The site on this cupin domain protein poses the problem of covering a largely greasy surface that has charged and polar groups scattered around it. Several β-strands present aliphatic and aromatic side chains, a helix near the N-terminus adds more, and the binder has to meet both with a pair of helices. All structures and binding outcomes described here come from computational prediction, and none has been measured.

Target sequence: MNIKFKALLLLSTAIFAGHAIAHDVAEGGVQAKHIKELISLPAADLKWETLPNSGGVKYANVRGNLAGKGPYEAFVIFPAGKNNPYHLHTQNLPTVVLKGTFYAIIDGKRIEYPAGSFYNLPSNMPHFSGCTPAEDCLLFQYQANHFDLVPVAEKK

Starting binder: SLEERLRRIVAEYREHMVQLRRLIARLIELLEGPDTPESRAEAAEVLDQIRQEMEILEALWIEAQEVLEEEERAQQ

Modelled complex:
Amino acid sequence: MNIKFKALLLLSTAIFAGHAIAHDVAEGGVQAKHIKELISLPAADLKWETLPNSGGVKYANVRGNLAGKGPYEAFVIFPAGKNNPYHLHTQNLPTVVLKGTFYAIIDGKRIEYPAGSFYNLPSNMPHFSGCTPAEDCLLFQYQANHFDLVPVAEKK
Amino acid sequence: SLEERLRRIVAEYREHMVQLRRLIARLIELLEGPDTPESRAEAAEVLDQIRQEMEILEALWIEAQEVLEEEERAQQ
Repeated sequence: MNIKFKALLLLSTAIFAGHAIAHDVAEGGVQAKHIKELISLPAADLKWETLPNSGGVKYANVRGNLAGKGPYEAFVIFPAGKNNPYHLHTQNLPTVVLKGTFYAIIDGKRIEYPAGSFYNLPSNMPHFSGCTPAEDCLLFQYQANHFDLVPVAEKK
Repeated sequence: SLEERLRRIVAEYREHMVQLRRLIARLIELLEGPDTPESRAEAAEVLDQIRQEMEILEALWIEAQEVLEEEERAQQ
């Protein structure tokens, strides 16, 4: 068993122990209009940009530059129903979900992250991910190293 | 011991997750409320605290991975 997957399972059980508290926060996510306004509230210093070749994913840097080569803090918007292809990141990608439900499929297992969730997808772990169709997803990401997205061929 | 180290990591992870969820709820409240200089200042402060908690949670995840790697090596 992959050690990174073992750590994910171990810490997921810790999240389960606090499960009721975590899901209380996830209720009643922000509407699509409120996401736009939410992003606009700190907008005096924020610039929204489209992530190239992403099918409409947008980001706004709080510190650093997500599209650069170093550390960053950024908001990310996935349009409702937007799915990433099979891929990995070479660095851990800690993520907070502020609106909508984001999902990942790791080792054939689907995990959903409603608003109020935190997750860390391990480095070099291939997965599917995306925003469920009910509403846009608003994320906040902290990256100590750098962002990348490396396509991975699916085995048929 | 390995078991003691993992229990400590899990306990700390749980504690920081509780704090992070409270901060997330507060940020959402601030961003849904009136846009004022005061609310922007608090939102910026809360966001920095969220980033700090995320950093701690990632570090705990890395530590758990290291402990599990030591266990695997010791079994060889």

In the starting model, the binder's first helix runs from the target's N-terminal helix across its strands, and the second comes back alongside it. Each variant is compared with the parent, the best design up to that point, which is initially the starting binder.

The E72R variant is predicted to bind much more weakly than the parent. Binder Glu72, near the end of the second helix, rests against target Ile3, whereas arginine finds no lasting partner. The binder shifts, and its Tyr13 and Trp61 both lose target Leu11. A positive charge may be unwelcome near a target helix that carries Lys4 and Lys6.

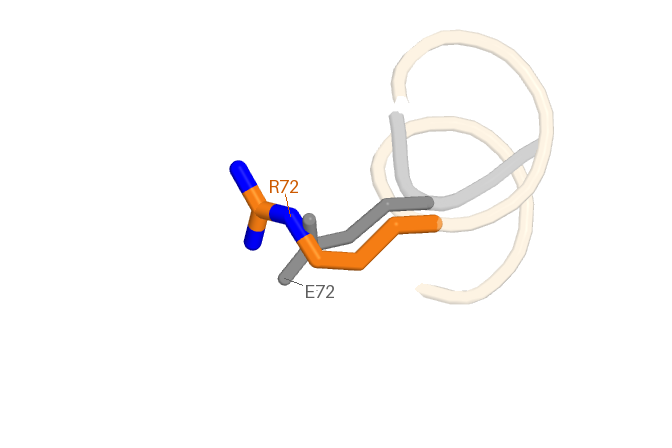
E72R, with the old binder laid onto the new pose and no target residue close enough to draw; close-ups show the old side chain in gray, the new one in orange and target residues in blue. In every panel, a dashed line is a polar contact in that particular model; only those that persist from model to model count as bonds in the text.

With L31Q, predicted binding is far weaker. Binder Leu31, late in the first helix, lies against Leu38 and Leu41 in a target loop, and with glutamine the binder can no longer be placed with confidence. An amide is probably a poor substitute between two leucines, whose side chains offer it no hydrogen bonds.

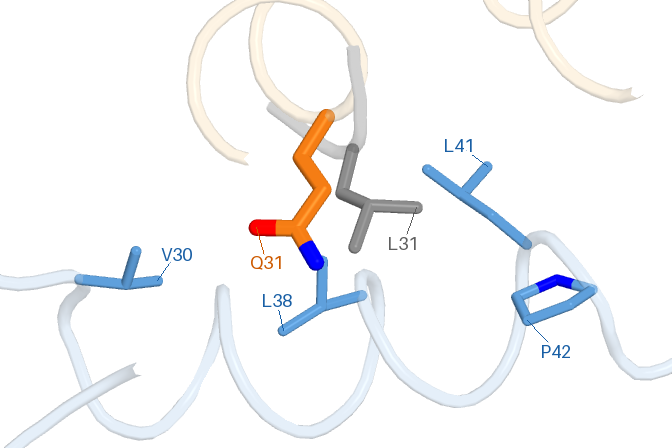
L31Q laid onto the earlier design's pose, with target Val30, Leu38, Leu41 and Pro42.

L47K is also predicted to bind much more weakly. From the second helix, binder Leu47 fits against target Val62, Phe75 and Phe140, a wholly nonpolar patch on the strands. The lysine variant has no reliable docking, plausibly because its charge would have to shed water with nothing there to compensate.

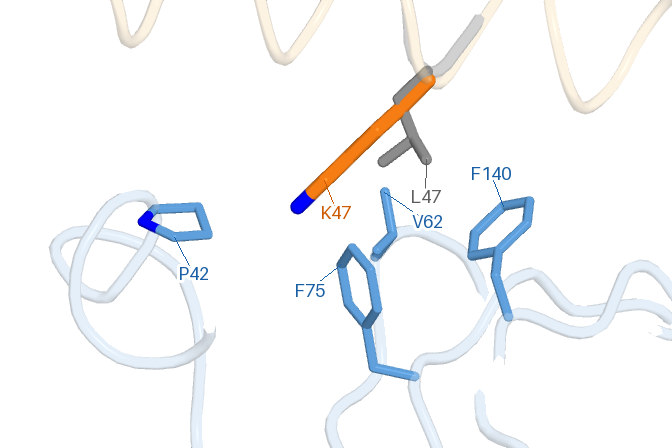
L47K laid onto the earlier design's pose, with target Pro42, Val62, Phe75 and Phe140.

Swapping in valine with M54V weakens predicted binding sharply. Binder Met54, midway along the second helix, spreads over target Pro94, Thr95, Val96, Phe118, Phe140, Gln141 and Tyr142. With valine the arrangement of the complex becomes uncertain. A short, branched side chain presumably cannot follow this surface as the long, flexible, nonpolar methionine does.

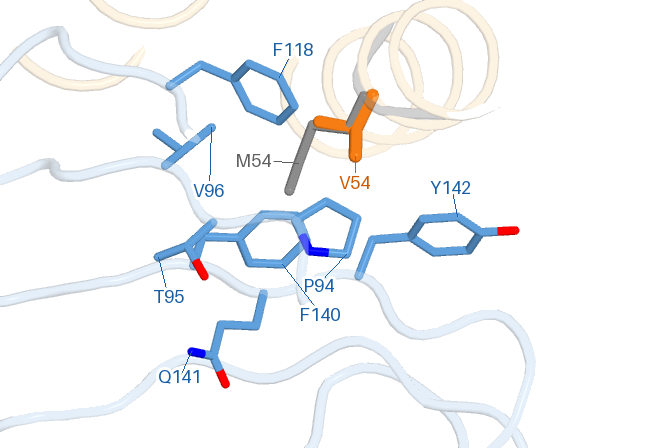
M54V laid onto the earlier design's pose, with target Pro94, Thr95, Val96, Phe118, Phe140, Gln141 and Tyr142.

The E32R variant is expected to bind far more weakly. Binder Glu32, at the end of the first helix, leans on target Val30, while arginine only grazes Gly28, His34 and Glu37. The binder moves, bringing its Leu6 onto target Ala7 and its Trp61 onto Ile15, but Trp61 and Gln65 lose target Lys4 and Tyr13 loses Leu11. The reversed charge may suit this edge poorly, although the local contacts do not establish that.

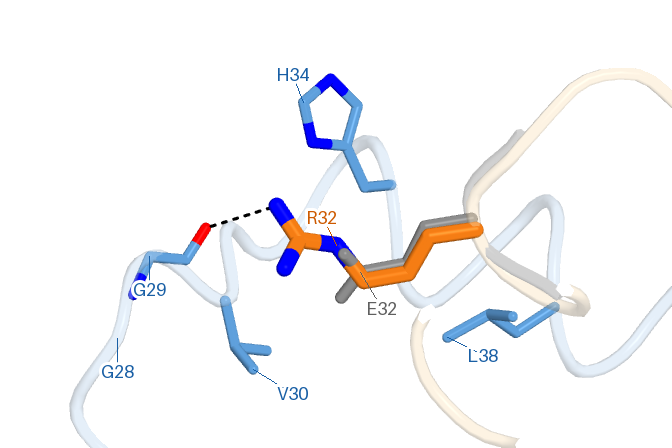
E32R, with target Gly28, Gly29, Val30, His34 and Leu38.

For R21V, the prediction is again much weaker binding. Binder Arg21, in the first helix, only brushes target Gly18, Ile21 and Gly116, yet the valine variant has no dependable placement. Such light contacts do not explain the loss. One possibility is that valine, which branches at the β-carbon, supports the helix less well than arginine.

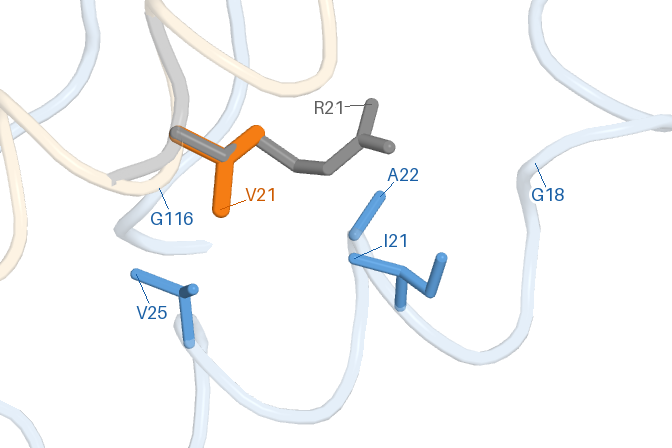
R21V laid onto the earlier design's pose, with target Gly18, Ile21, Ala22, Val25 and Gly116.

L20F is predicted to bind far more weakly than the parent. Binder Leu20, in the first helix, sits against target Phe118. Phenylalanine keeps the position hydrophobic, but the model cannot settle on a complex, which suggests that the larger, rigid ring does not fit the space leucine occupies.

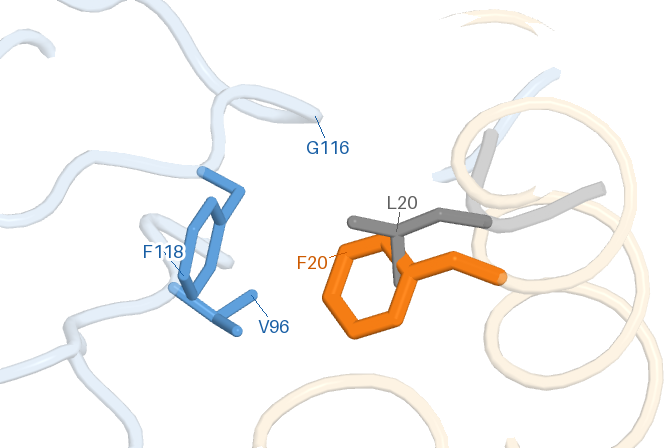
L20F, with target Val96, Gly116 and Phe118.

R40Q brings a large drop in predicted binding. Binder Arg40, early in the second helix, skims target Ser40, Leu41 and Ala44. Glutamine makes a firmer contact with Pro42, but the binder shifts, separating its Tyr13 from target Leu11, Leu31 from Leu41 and Trp61 from Lys4. Arginine's length or charge may help to position the binder in a way that its faint contacts do not reveal.

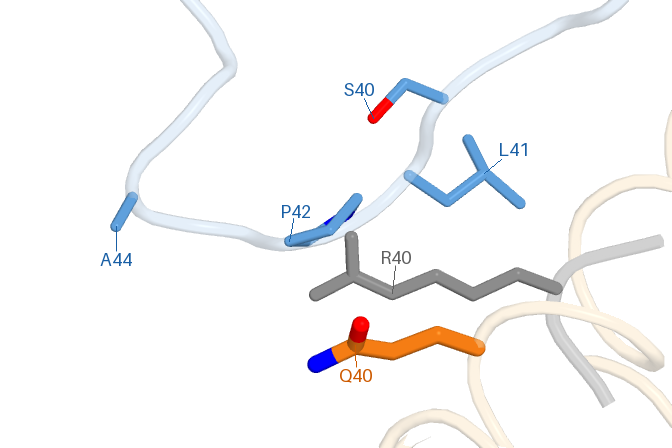
R40Q, with target Ser40, Leu41, Pro42 and Ala44.

The E72L variant is predicted to bind more weakly. Leucine might seem a natural partner for target Ile3, but it fails to keep the contact that binder Glu72 makes there. In the altered pose, binder Ile28 gains target Ala115, while Trp61 and Gln65 leave Lys4 and Leu68 leaves Ala7. Both swaps at this position remove a negative charge, so glutamate may be favored near the target's lysines, even without a direct salt bridge.

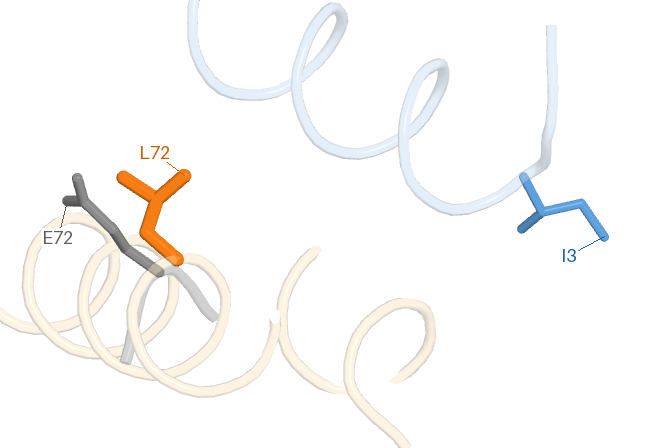
E72L, with target Ile3.

With R21I, predicted binding is weaker than the parent's. Isoleucine trades the glancing contacts of binder Arg21 for packing against target Ile35, and the binder repositions. Its Tyr13 leaves target Leu11 to lie on Phe118 and hydrogen-bond to that residue's backbone, its Leu20 loses Phe118, and its Ile24 moves from Gly116 to Leu98. Like valine, isoleucine is β-branched and uncharged, so either helix stability or the loss of a long polar side chain could be responsible.

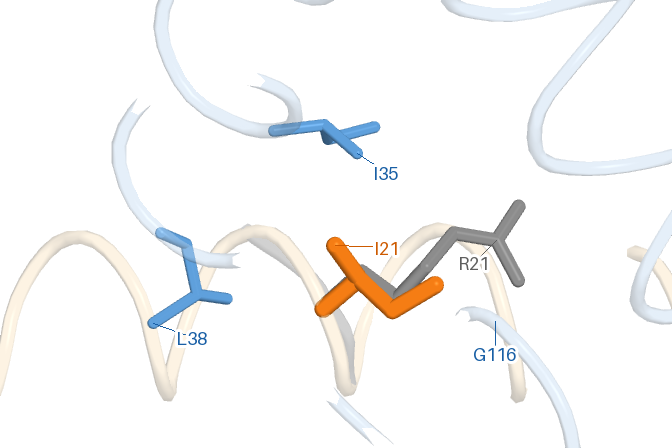
R21I, with the old binder laid onto the new pose and target Ile35, Leu38 and Gly116 drawn.

D35F is expected to bind much more weakly. Binder Asp35, in the loop between the helices, touches target Leu41, whereas phenylalanine holds no stable contact. The pose changes, and binder Leu31 loses target Leu41, Met54 loses Tyr142 and Tyr13 loses Leu11. Aspartate often stabilizes turns, so the swap may disturb the loop that sets the two helices in place.

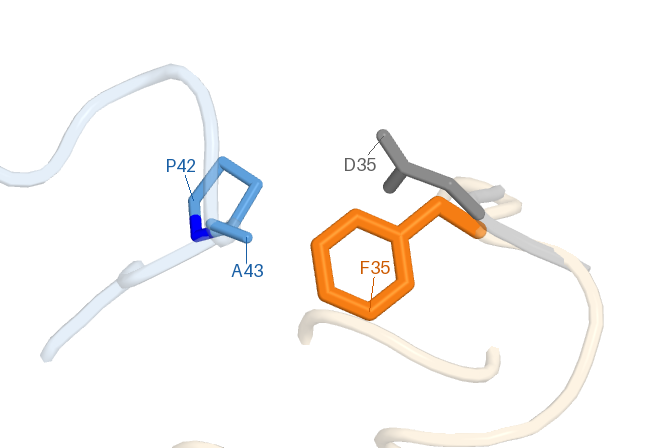
D35F, with the old binder laid onto the new pose and target Pro42 and Ala43 drawn.

The I28V variant is predicted to bind more tightly, and it becomes the parent. Binder Ile28, in the first helix, hardly reaches target Leu98, but the smaller valine packs against it, and binder Ile24 now does so too. Removing a single carbon seems to let this stretch of helix settle closer to the strand while remaining hydrophobic.

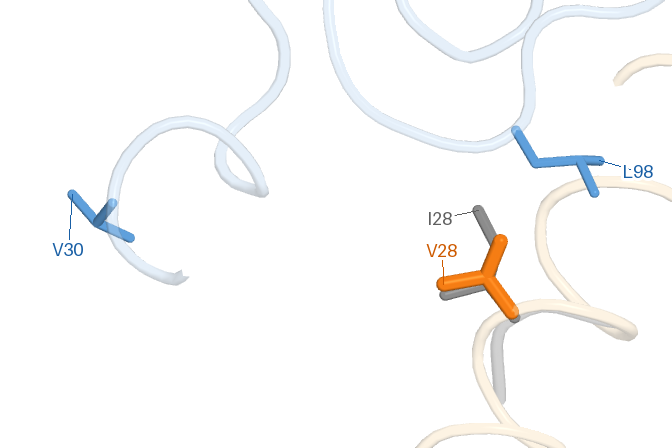
I28V, with target Val30 and Leu98.

L20A, made on this new parent, is predicted to bind far more weakly. Binder Leu20 now contacts both Val96 and Phe118 of the target, and the alanine variant yields no trustworthy pose. Alanine probably leaves a gap over these residues. Taken with the phenylalanine result, this points to a space that needs a side chain of about leucine's size and shape.

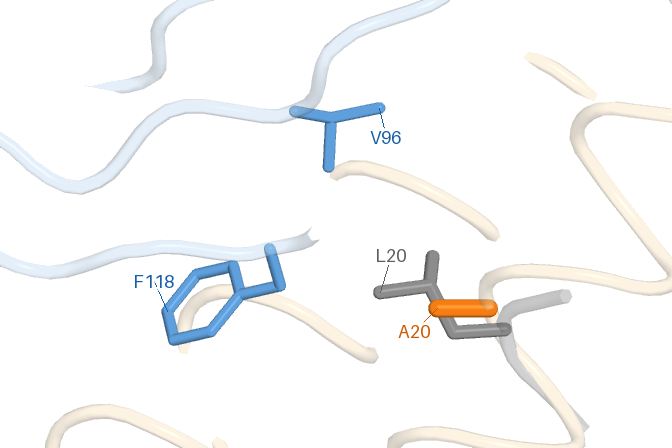
L20A laid onto the earlier design's pose, with target Val96 and Phe118.

For R40L, predicted binding falls steeply. In the current parent, binder Arg40 forms a salt bridge with target Asp45. Leucine gives that up and rests on Pro42, and as the binder shifts, its Arg14 loses target Ala14, Met17 loses Ile15 and Leu68 loses Ile3. Glutamine and leucine both reach Pro42 and both fare badly, so that contact appears to be no replacement for a long, positive side chain.

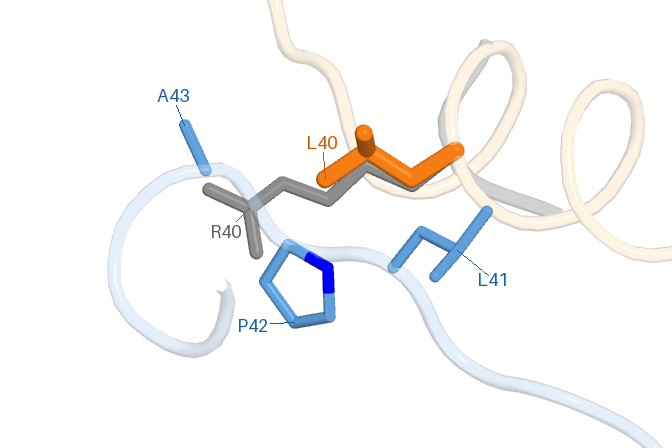
R40L, with the old binder laid onto the new pose and target Leu41, Pro42 and Ala43 drawn.

W61Q is predicted to bind more tightly and is carried forward alongside I28V. Binder Trp61, in the second helix, lies against target Lys4, Ala7, Leu11 and Pro122. Glutamine keeps Leu11, packs against Asn120 and hydrogen-bonds to the Asn120 backbone. Binder Gln65 also gains target Ala7, although Leu31 loses Leu38 and Met54 loses Tyr142. A slim amide that can satisfy a backbone group appears to suit this junction of target helix and strand better than a bulky ring.

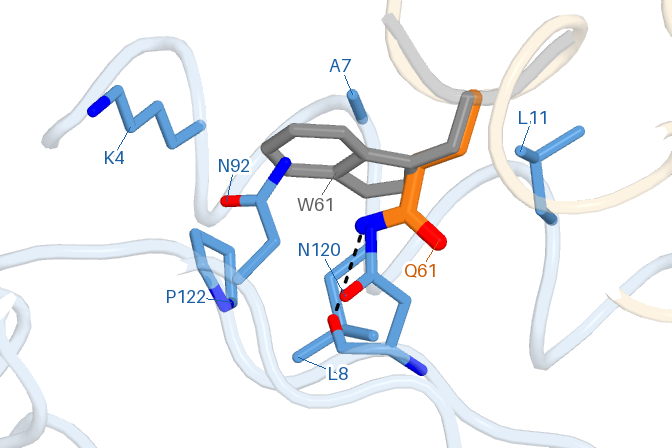
W61Q, with target Lys4, Ala7, Leu8, Leu11, Asn92, Asn120 and Pro122.

The M54Q variant is predicted to bind much more weakly than this parent. Binder Met54 still covers target Pro94, Thr95, Val96, Phe118 and Phe140, and with glutamine no convincing complex emerges. Glutamine has nearly methionine's reach but a polar tip, while valine is nonpolar but short, so the position seems to need both length and hydrophobicity.

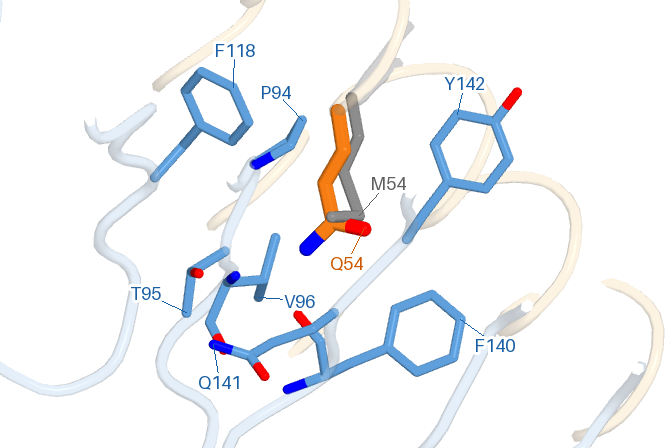
M54Q laid onto the earlier design's pose, with target Pro94, Thr95, Val96, Phe118, Phe140, Gln141 and Tyr142.

The best design overall is I28V+W61Q, which has a confidently modelled interface and is predicted to bind far more tightly than the starting binder.

Final binder: SLEERLRRIVAEYREHMVQLRRLIARLVELLEGPDTPESRAEAAEVLDQIRQEMEILEALQIEAQEVLEEEERAQQ

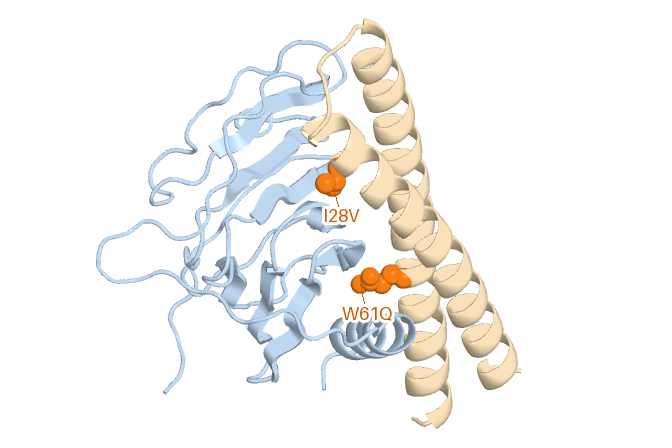
The whole final complex, with the target in pale blue, the binder in pale orange and the side chains that differ from the start as orange spheres.

For this target, the predictions favor a closely fitted nonpolar core over the strands. On the binder, that means a long, flexible Met54 across target Pro94, Val96, Phe118 and Phe140, a medium-sized Leu20 on Val96 and Phe118, and Leu47 against Val62, Phe75 and Phe140. A compact Val28 joins Ile24 and Leu27 around target Leu98, and Leu31 provides a hydrophobic contact with the loop at Pro42.

Around that core, the predictions favor polar side chains. In the final model, binder Gln61 hydrogen-bonds to the backbone of target Asn120 and Arg21 to that of Ile15. Binder Arg40 pairs with target Asp45 and Glu32 with Lys99, as does Arg51 with Glu73, though position 51 is untested. Binder Asp35 in the loop and Glu72 beside target Ile3 are also best retained. The changes to avoid are polar or charged groups in the core, a much larger or smaller residue at position 20, a short one at 54, and reversing or removing these peripheral charges, even where the original side chain seems to touch very little.